# Mutating a minibinder against a *Burkholderia gladioli* LysR substrate-binding domain-containing protein

Target sequence (possibly a single domain): MIATRIGAFRPVVCVSPALLEKRGIPGTPADLADMPCVRFNGPMFSPDWSFRCPDTGRLVILPISPRLQVSSPDAAVDAAIRGLGFTQLLHYHVAEAVDAGKLEIVLDSFELDTVPIQLVHVSRNMMPLKLRRFLDFATPRFRESLSRFARQT

Starting minibinder: DEFEEVFGQLPIDVKEIKKELNKKNVGSFFIRVSKKNYKKLMKALDEKDSEKKAKKIAKILKISLKEAKKIVSALKEGGFLIIVSYDDDN

Folding the sequences together gives this model.
Amino acid sequence: MIATRIGAFRPVVCVSPALLEKRGIPGTPADLADMPCVRFNGPMFSPDWSFRCPDTGRLVILPISPRLQVSSPDAAVDAAIRGLGFTQLLHYHVAEAVDAGKLEIVLDSFELDTVPIQLVHVSRNMMPLKLRRFLDFATPRFRESLSRFARQT
Amino acid sequence: DEFEEVFGQLPIDVKEIKKELNKKNVGSFFIRVSKKNYKKLMKALDEKDSEKKAKKIAKILKISLKEAKKIVSALKEGGFLIIVSYDDDN
Repeated sequence: MIATRIGAFRPVVCVSPALLEKRGIPGTPADLADMPCVRFNGPMFSPDWSFRCPDTGRLVILPISPRLQVSSPDAAVDAAIRGLGFTQLLHYHVAEAVDAGKLEIVLDSFELDTVPIQLVHVSRNMMPLKLRRFLDFATPRFRESLSRFARQT
Repeated sequence: DEFEEVFGQLPIDVKEIKKELNKKNVGSFFIRVSKKNYKKLMKALDEKDSEKKAKKIAKILKISLKEAKKIVSALKEGGFLIIVSYDDDN
């Protein structure tokens, strides 16, 4: 089998500036237990939020009681911009809103390591023509798109 | 839809990629694993016997043997996996 790295994910916690001013800056993940939270429900995402403690290097799993659960990243971003809560998403979900000043990233020092994304398929000796043509089409598009966010991670 | 969930907000035309997958009849699966289980999965994918491979995959991913056999069959027919490997140290 061949594994090709096509990029990486960066999980971040975001919040609107207005909600952040009202509630204060969380110093640790435990501070989020008392905050309104918006949870994105997706099959590739954990229902609990994970962090890495900078002092110990240990994984911290925060059970949340979300005020709102949504089924798309766009809905979570919109809810967070409207000040409905803190949300954990991938950086590319929120990058535009963060650049526009509509959201702020918090708990940066508690972020997990970036999460590699790999495309795994049969070796070239066993590769059907349909797969080779698809990879020639898709791989440069993934790499070009995801390289933009690798510089910011 | 896992493609839209994972890639939908990137500056990439996910609809174009999905259209190419369908046109070429290329199967795909999205898998979230720990880095430890990623290593085990890659070793299991190198198993030559399809029945043993499916059993190993089912155990590692905690899925049914039926679902594991779908993955094995898709890879054999020229499909691929998208694997997201996360850190899971305690």

Nothing here was measured: all structures and effects on binding are a model's predictions.

## Step 1: E5L and Y38H

E5L with Y38H versus the reference (the best design so far, here the starting one): predicted weaker.

In binder helix 1, E5 had rested against target F40 and G42 through F45, hydrogen-bonding to the M44 backbone. Leucine instead touched target P43 and L90, while H38, in binder helix 3, traded packing on target Q118 for a hydrogen bond. The binder shifted, and its Q9 left target D74 and H93. Neither mutation could be blamed individually, and both were dropped.

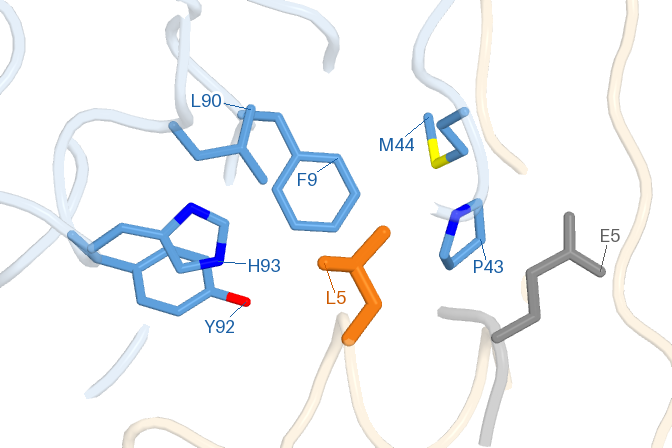
E5L near target P43, M44, L90 and Y92, with the old side chain gray, the new one orange and target residues blue. Dashes in these pictures mark polar contacts in a single prediction; the discussion ignores those that don't recur across predictions.

## Step 2: E5D and F30Y

Computed against the reference, E5D with F30Y came out negative for binding.

Of glutamate's target contacts, the shorter aspartate kept only P43. In binder strand 1, Y30 reached target P43 as well as M44. Binder Q9 again lost target D74 and H93, which may have mattered more than the local changes. The pair was discarded.

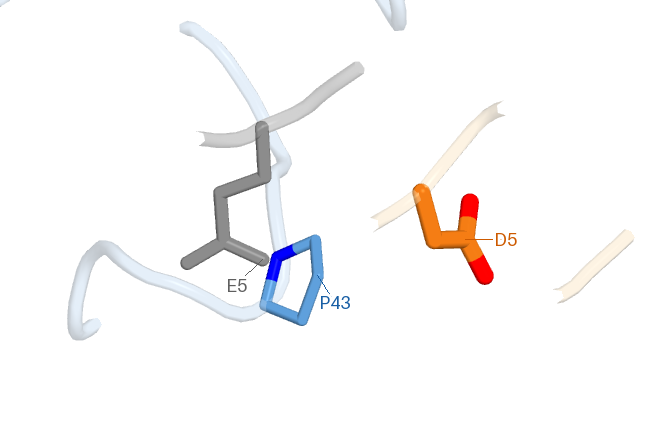
E5D beside target P43.

## Step 3: V26E

Engineering V26E into this binder was predicted to give the target a far looser partner.

This loop valine had leaned on target K130. Glutamate might seem a natural match for lysine, but it made a backbone hydrogen bond and no salt bridge. Binder N25 lost its own bond to that lysine, and binder F7 and L10 lost target F142 and L146, suggesting a disturbance well beyond the loop. Valine stayed.

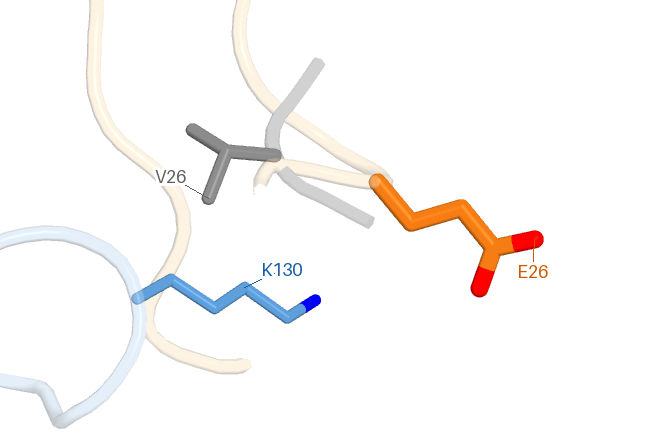
V26E beside target K130.

## Step 4: I12F and R32P

For predicted binding, I12F with R32P was very harmful.

Both positions lay in binder loops, I12 against target R141 and F142, and R32 against target M44. The variant could not be placed reliably, leaving no new contacts to interpret. A bulky ring or proline's restricted backbone could have been responsible, and neither was kept.

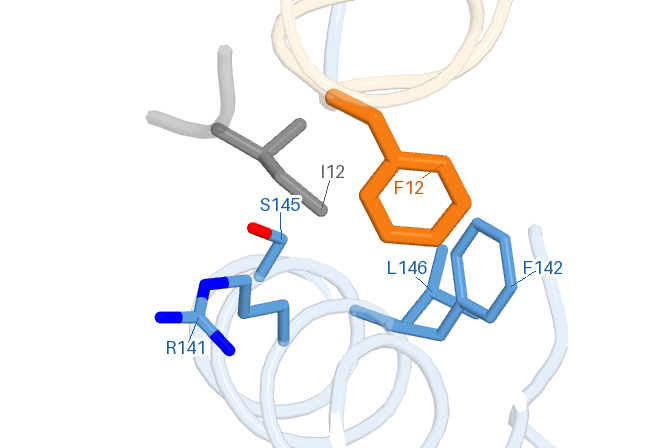
I12F with target R141, F142, S145 and L146.

## Step 5: L45A

L45A made modelled binding much weaker.

L45, in binder helix 3, had only grazed target M1 and V120, yet alanine left the binding mode uncertain. Such light contacts hardly explain the loss, so perhaps leucine supported the binder's own fold. It was retained.

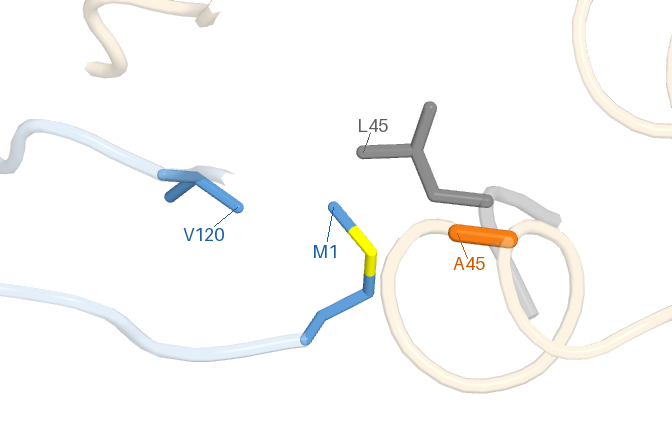
L45A near target M1 and V120.

## Step 6: P11L

Predicted engagement of the target waned with P11L.

The loop proline had sat against target S145 and F149, whereas leucine met target R148, and binder Q9 came away from target H93. Proline's rigidity may have held this loop in a useful shape. The reference was unchanged.

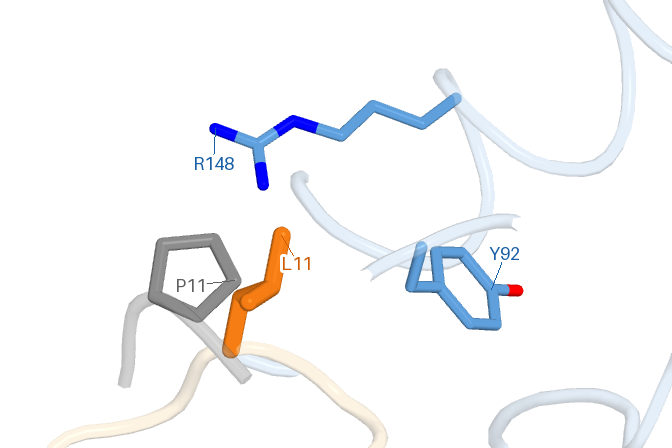
P11L with target Y92 and R148.

## Step 7: E5N

E5N versus the reference: about equivalent in predicted binding.

Asparagine gave up glutamate's packing and hydrogen bond, merely brushing target P43, S71, P73 and H93, while binder F30 picked up target P43. Apparently neither E5's charge nor its contacts were essential, so their loss alone is a poor explanation for steps 1 and 2. The reference kept E5.

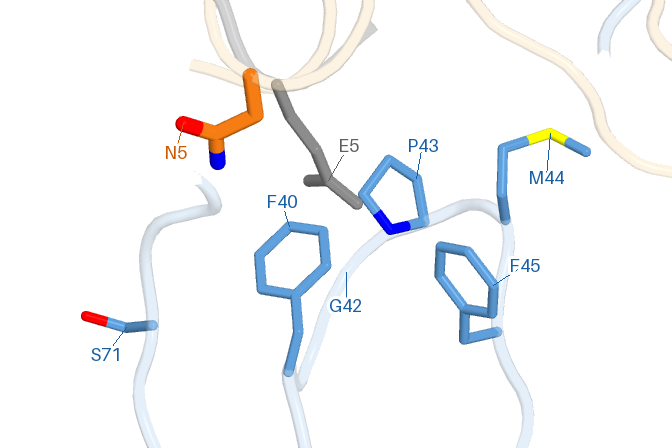
E5N near target F40, G42 through F45, and S71.

## Step 8: V84P and D87P

The computed outcome of V84P with D87P, against the reference, was positive for binding.

In binder strand 2, V84 had touched target F9, M44, V115 and I117, and proline kept F9 and M44. In the following loop, D87 had formed a salt bridge with target R52 but sat near the like-charged target D113. P87 exchanged both for nonpolar contact with target L59 and L112.

Relief of repulsion, new packing and a stiffer backbone could all have helped, though neither proline was tested alone. Both entered the new reference.

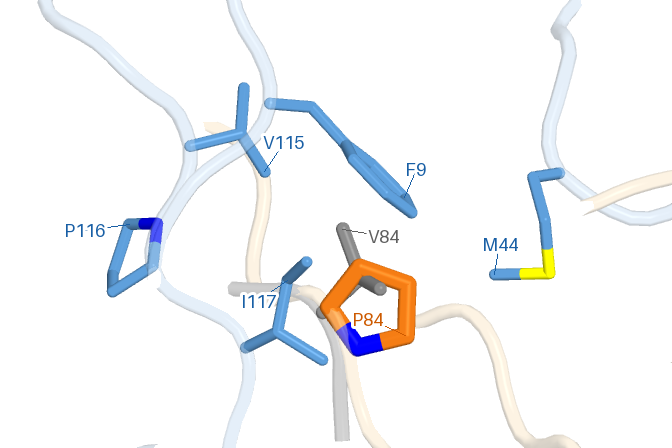
V84P among target F9, M44, V115, P116 and I117.

## Step 9: I82L

With I82L built in, the target was expected to find the binder a much looser partner.

In binder strand 2, I82 had rested on target L119. Leucine instead touched target V120 and paired with the Q118 backbone, the role previously held by binder I83. That suggests the strand slipped register, perhaps because leucine lacks the beta branching that favors strands. Binder P84 also lost target F9, and the mutation was rejected.

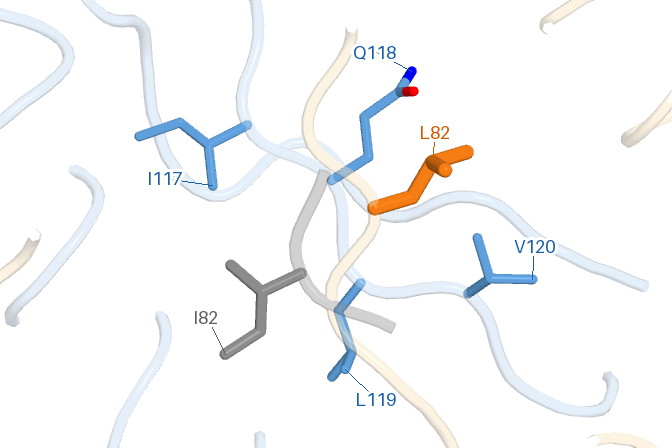
I82L alongside target I117 through V120.

## Step 10: L10Y and Y86L

For binding to the target, L10Y with Y86L was predicted to be highly damaging.

Binder loop residue L10 had nestled among target Y92, S145, L146 and F149. Y86, in the loop after strand 2, had touched target V115 and hydrogen-bonded to the target M44 backbone. No trustworthy complex emerged. Tyrosine may have crowded the first site, and leucine has no hydroxyl to offer the second. Both were dropped.

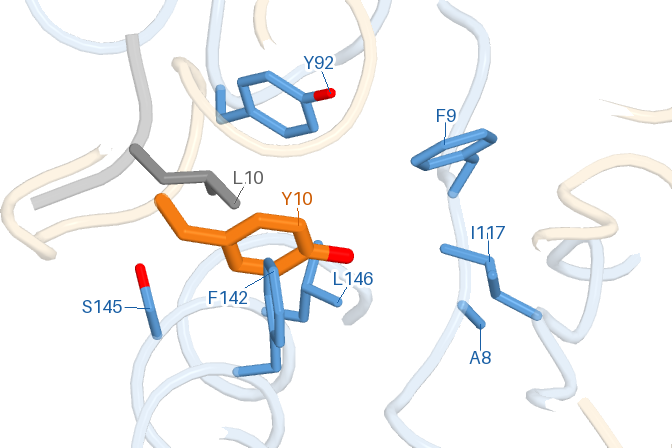
L10Y laid onto the earlier pose, near target F9, Y92, F142 and L146.

## Step 11: I83V

I83V made predicted binding stronger.

Valine preserved this strand 2 position's backbone pairing with target Q118 and its contact with target V120, remaining beta-branched while shedding a carbon. Elsewhere, binder F30 gained contact with target P43 and binder R32 bonded to that proline's backbone, while binder E2 and P84 lost target P43 and M44, respectively. The local contacts do not explain the gain, which may reflect a small resettling. I83V joined both prolines in the reference.

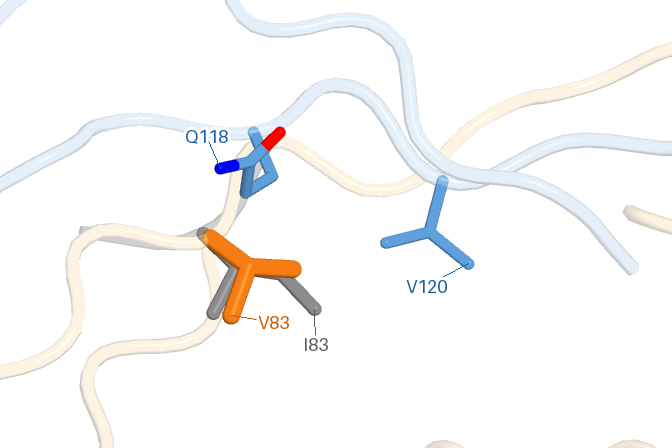
I83V beside target Q118 and V120.

## Step 12: Q9E and Y86A

Modelled engagement by the variant carrying Q9E and Y86A fell sharply.

Binder loop residue Q9 had lain against target P73, Y92 and H93, and the variant had no dependable placement. Glutamate could have been repelled by nearby target D74, while alanine removed the ring and hydroxyl of binder Y86. As in step 10, that tyrosine's share remained unknown. Neither mutation was kept.

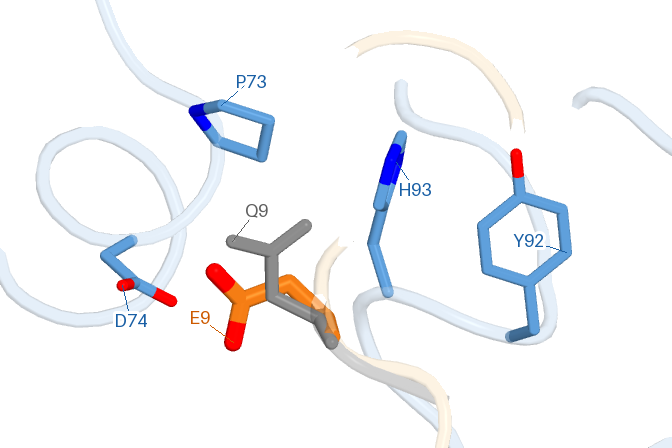
Q9E with target P73, D74, Y92 and H93.

## Step 13: I17F

I17F versus the reference: predicted far weaker.

In binder helix 2, isoleucine had contacted target F134 and F142. Phenylalanine added target F137, A138 and R141, but binder helix 1 lost ground, with F3, E5 and V6 leaving target F142, P43 and F9, respectively. The larger ring probably gained its contacts at that helix's expense, and isoleucine stayed.

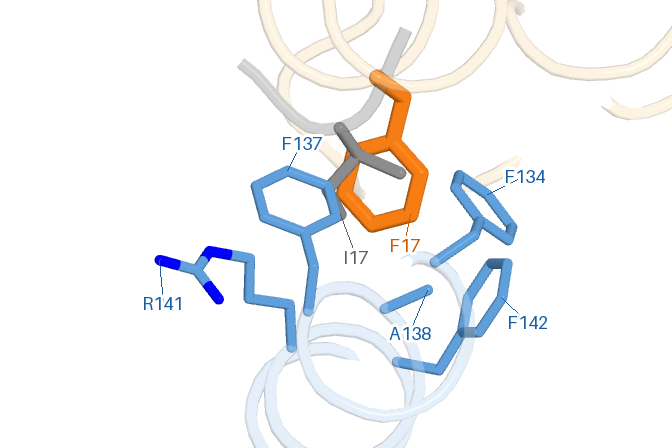
I17F among target F134, F137, A138, R141 and F142.

## Step 14: L75N and E77L

Computed against the reference, L75N with E77L was strongly negative for binding.

Both sat in binder helix 5. N75 still touched target M1, although an amide suits methionine less well than leucine does. E77's backbone hydrogen bond to target K130 disappeared, and L77 only skimmed target P128. Binder F3 and V6 also lost hydrophobic contacts. The two effects could not be separated, and the pair was discarded.

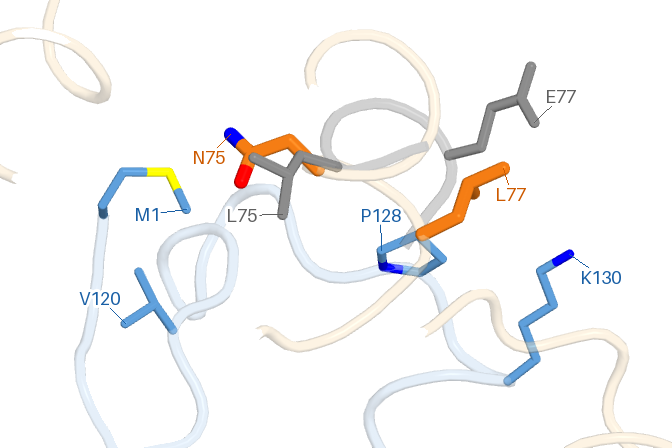
L75N and E77L with target M1, V120, P128 and K130.

## Step 15: K24Y and G79L

Introducing K24Y and G79L was predicted to leave the target with a far looser partner.

In binder helix 2, Y24 kept lysine's contacts with target K130 and R133 and added F134. Binder loop residue G79 had scarcely met the target, whereas leucine pressed against target L119, H121, L131 and F134. The binder moved, its F3 losing target F142 and its V6 losing target F9 and M44. Added bulk at either site may have levered it aside, and neither mutation was retained.

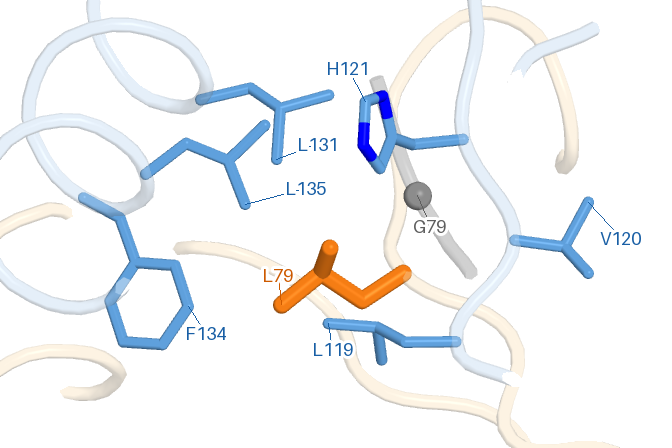
G79L near target L119, H121, L131 and F134.

## Step 16: L10Q

For modelled binding, L10Q was severely harmful.

Leucine had occupied a hydrophobic patch formed by target Y92, L146 and F149. With glutamine in this binder loop, no convincing arrangement was found. Burying a polar amide there was probably costly, and a preference for a moderately sized nonpolar residue would also fit step 10. Leucine stayed.

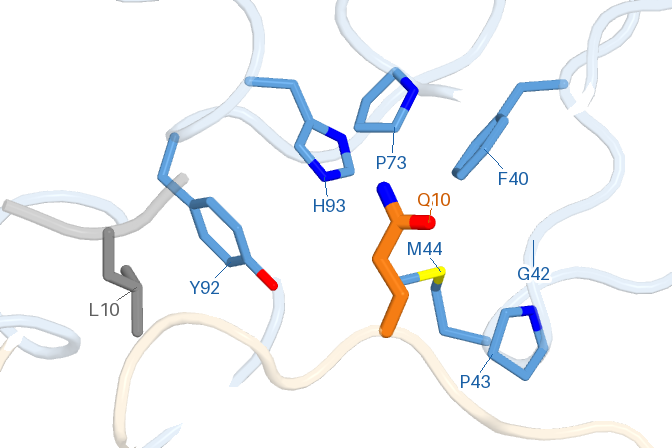
L10Q laid onto the earlier pose, with target F40, P43, M44, P73, Y92 and H93.

## The design with I83V, V84P and D87P

The best design came from step 11 and was predicted to bind far better than the starting one.

Final sequence: DEFEEVFGQLPIDVKEIKKELNKKNVGSFFIRVSKKNYKKLMKALDEKDSEKKAKKIAKILKISLKEAKKIVSALKEGGFLIVPSYPDDN

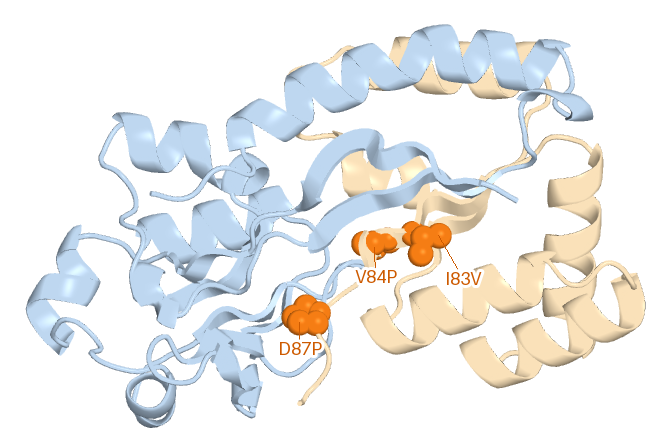
The final complex, with the target pale blue, the binder pale orange and binder V83, P84 and P87 as orange spheres.

## What this target wants

The predictions favored a binder strand paired through L81, V83 and S85 with target V120, Q118 and P116. They preferred isoleucine to leucine at binder position 82, valine to isoleucine at 83, and prolines at 84 and 87 as a pair.

They also favored closely fitting nonpolar side chains on the target's aromatics: binder V6 and F7 on target F9, binder L10 and P11 on target F149, and binder I17 on target F134 and F142. Binder V26 and L45 were worth preserving, while position 5 tolerated asparagine. Keeping binder Q9 and Y86 looked prudent, although neither was mutated alone.

The predictions argued against a polar residue at binder position 10, an acid at 26, truncation at 45 and an aromatic ring at 17. Extra local packing was a poor bargain when it came with helix 1 losing its hold on target F9 and F142.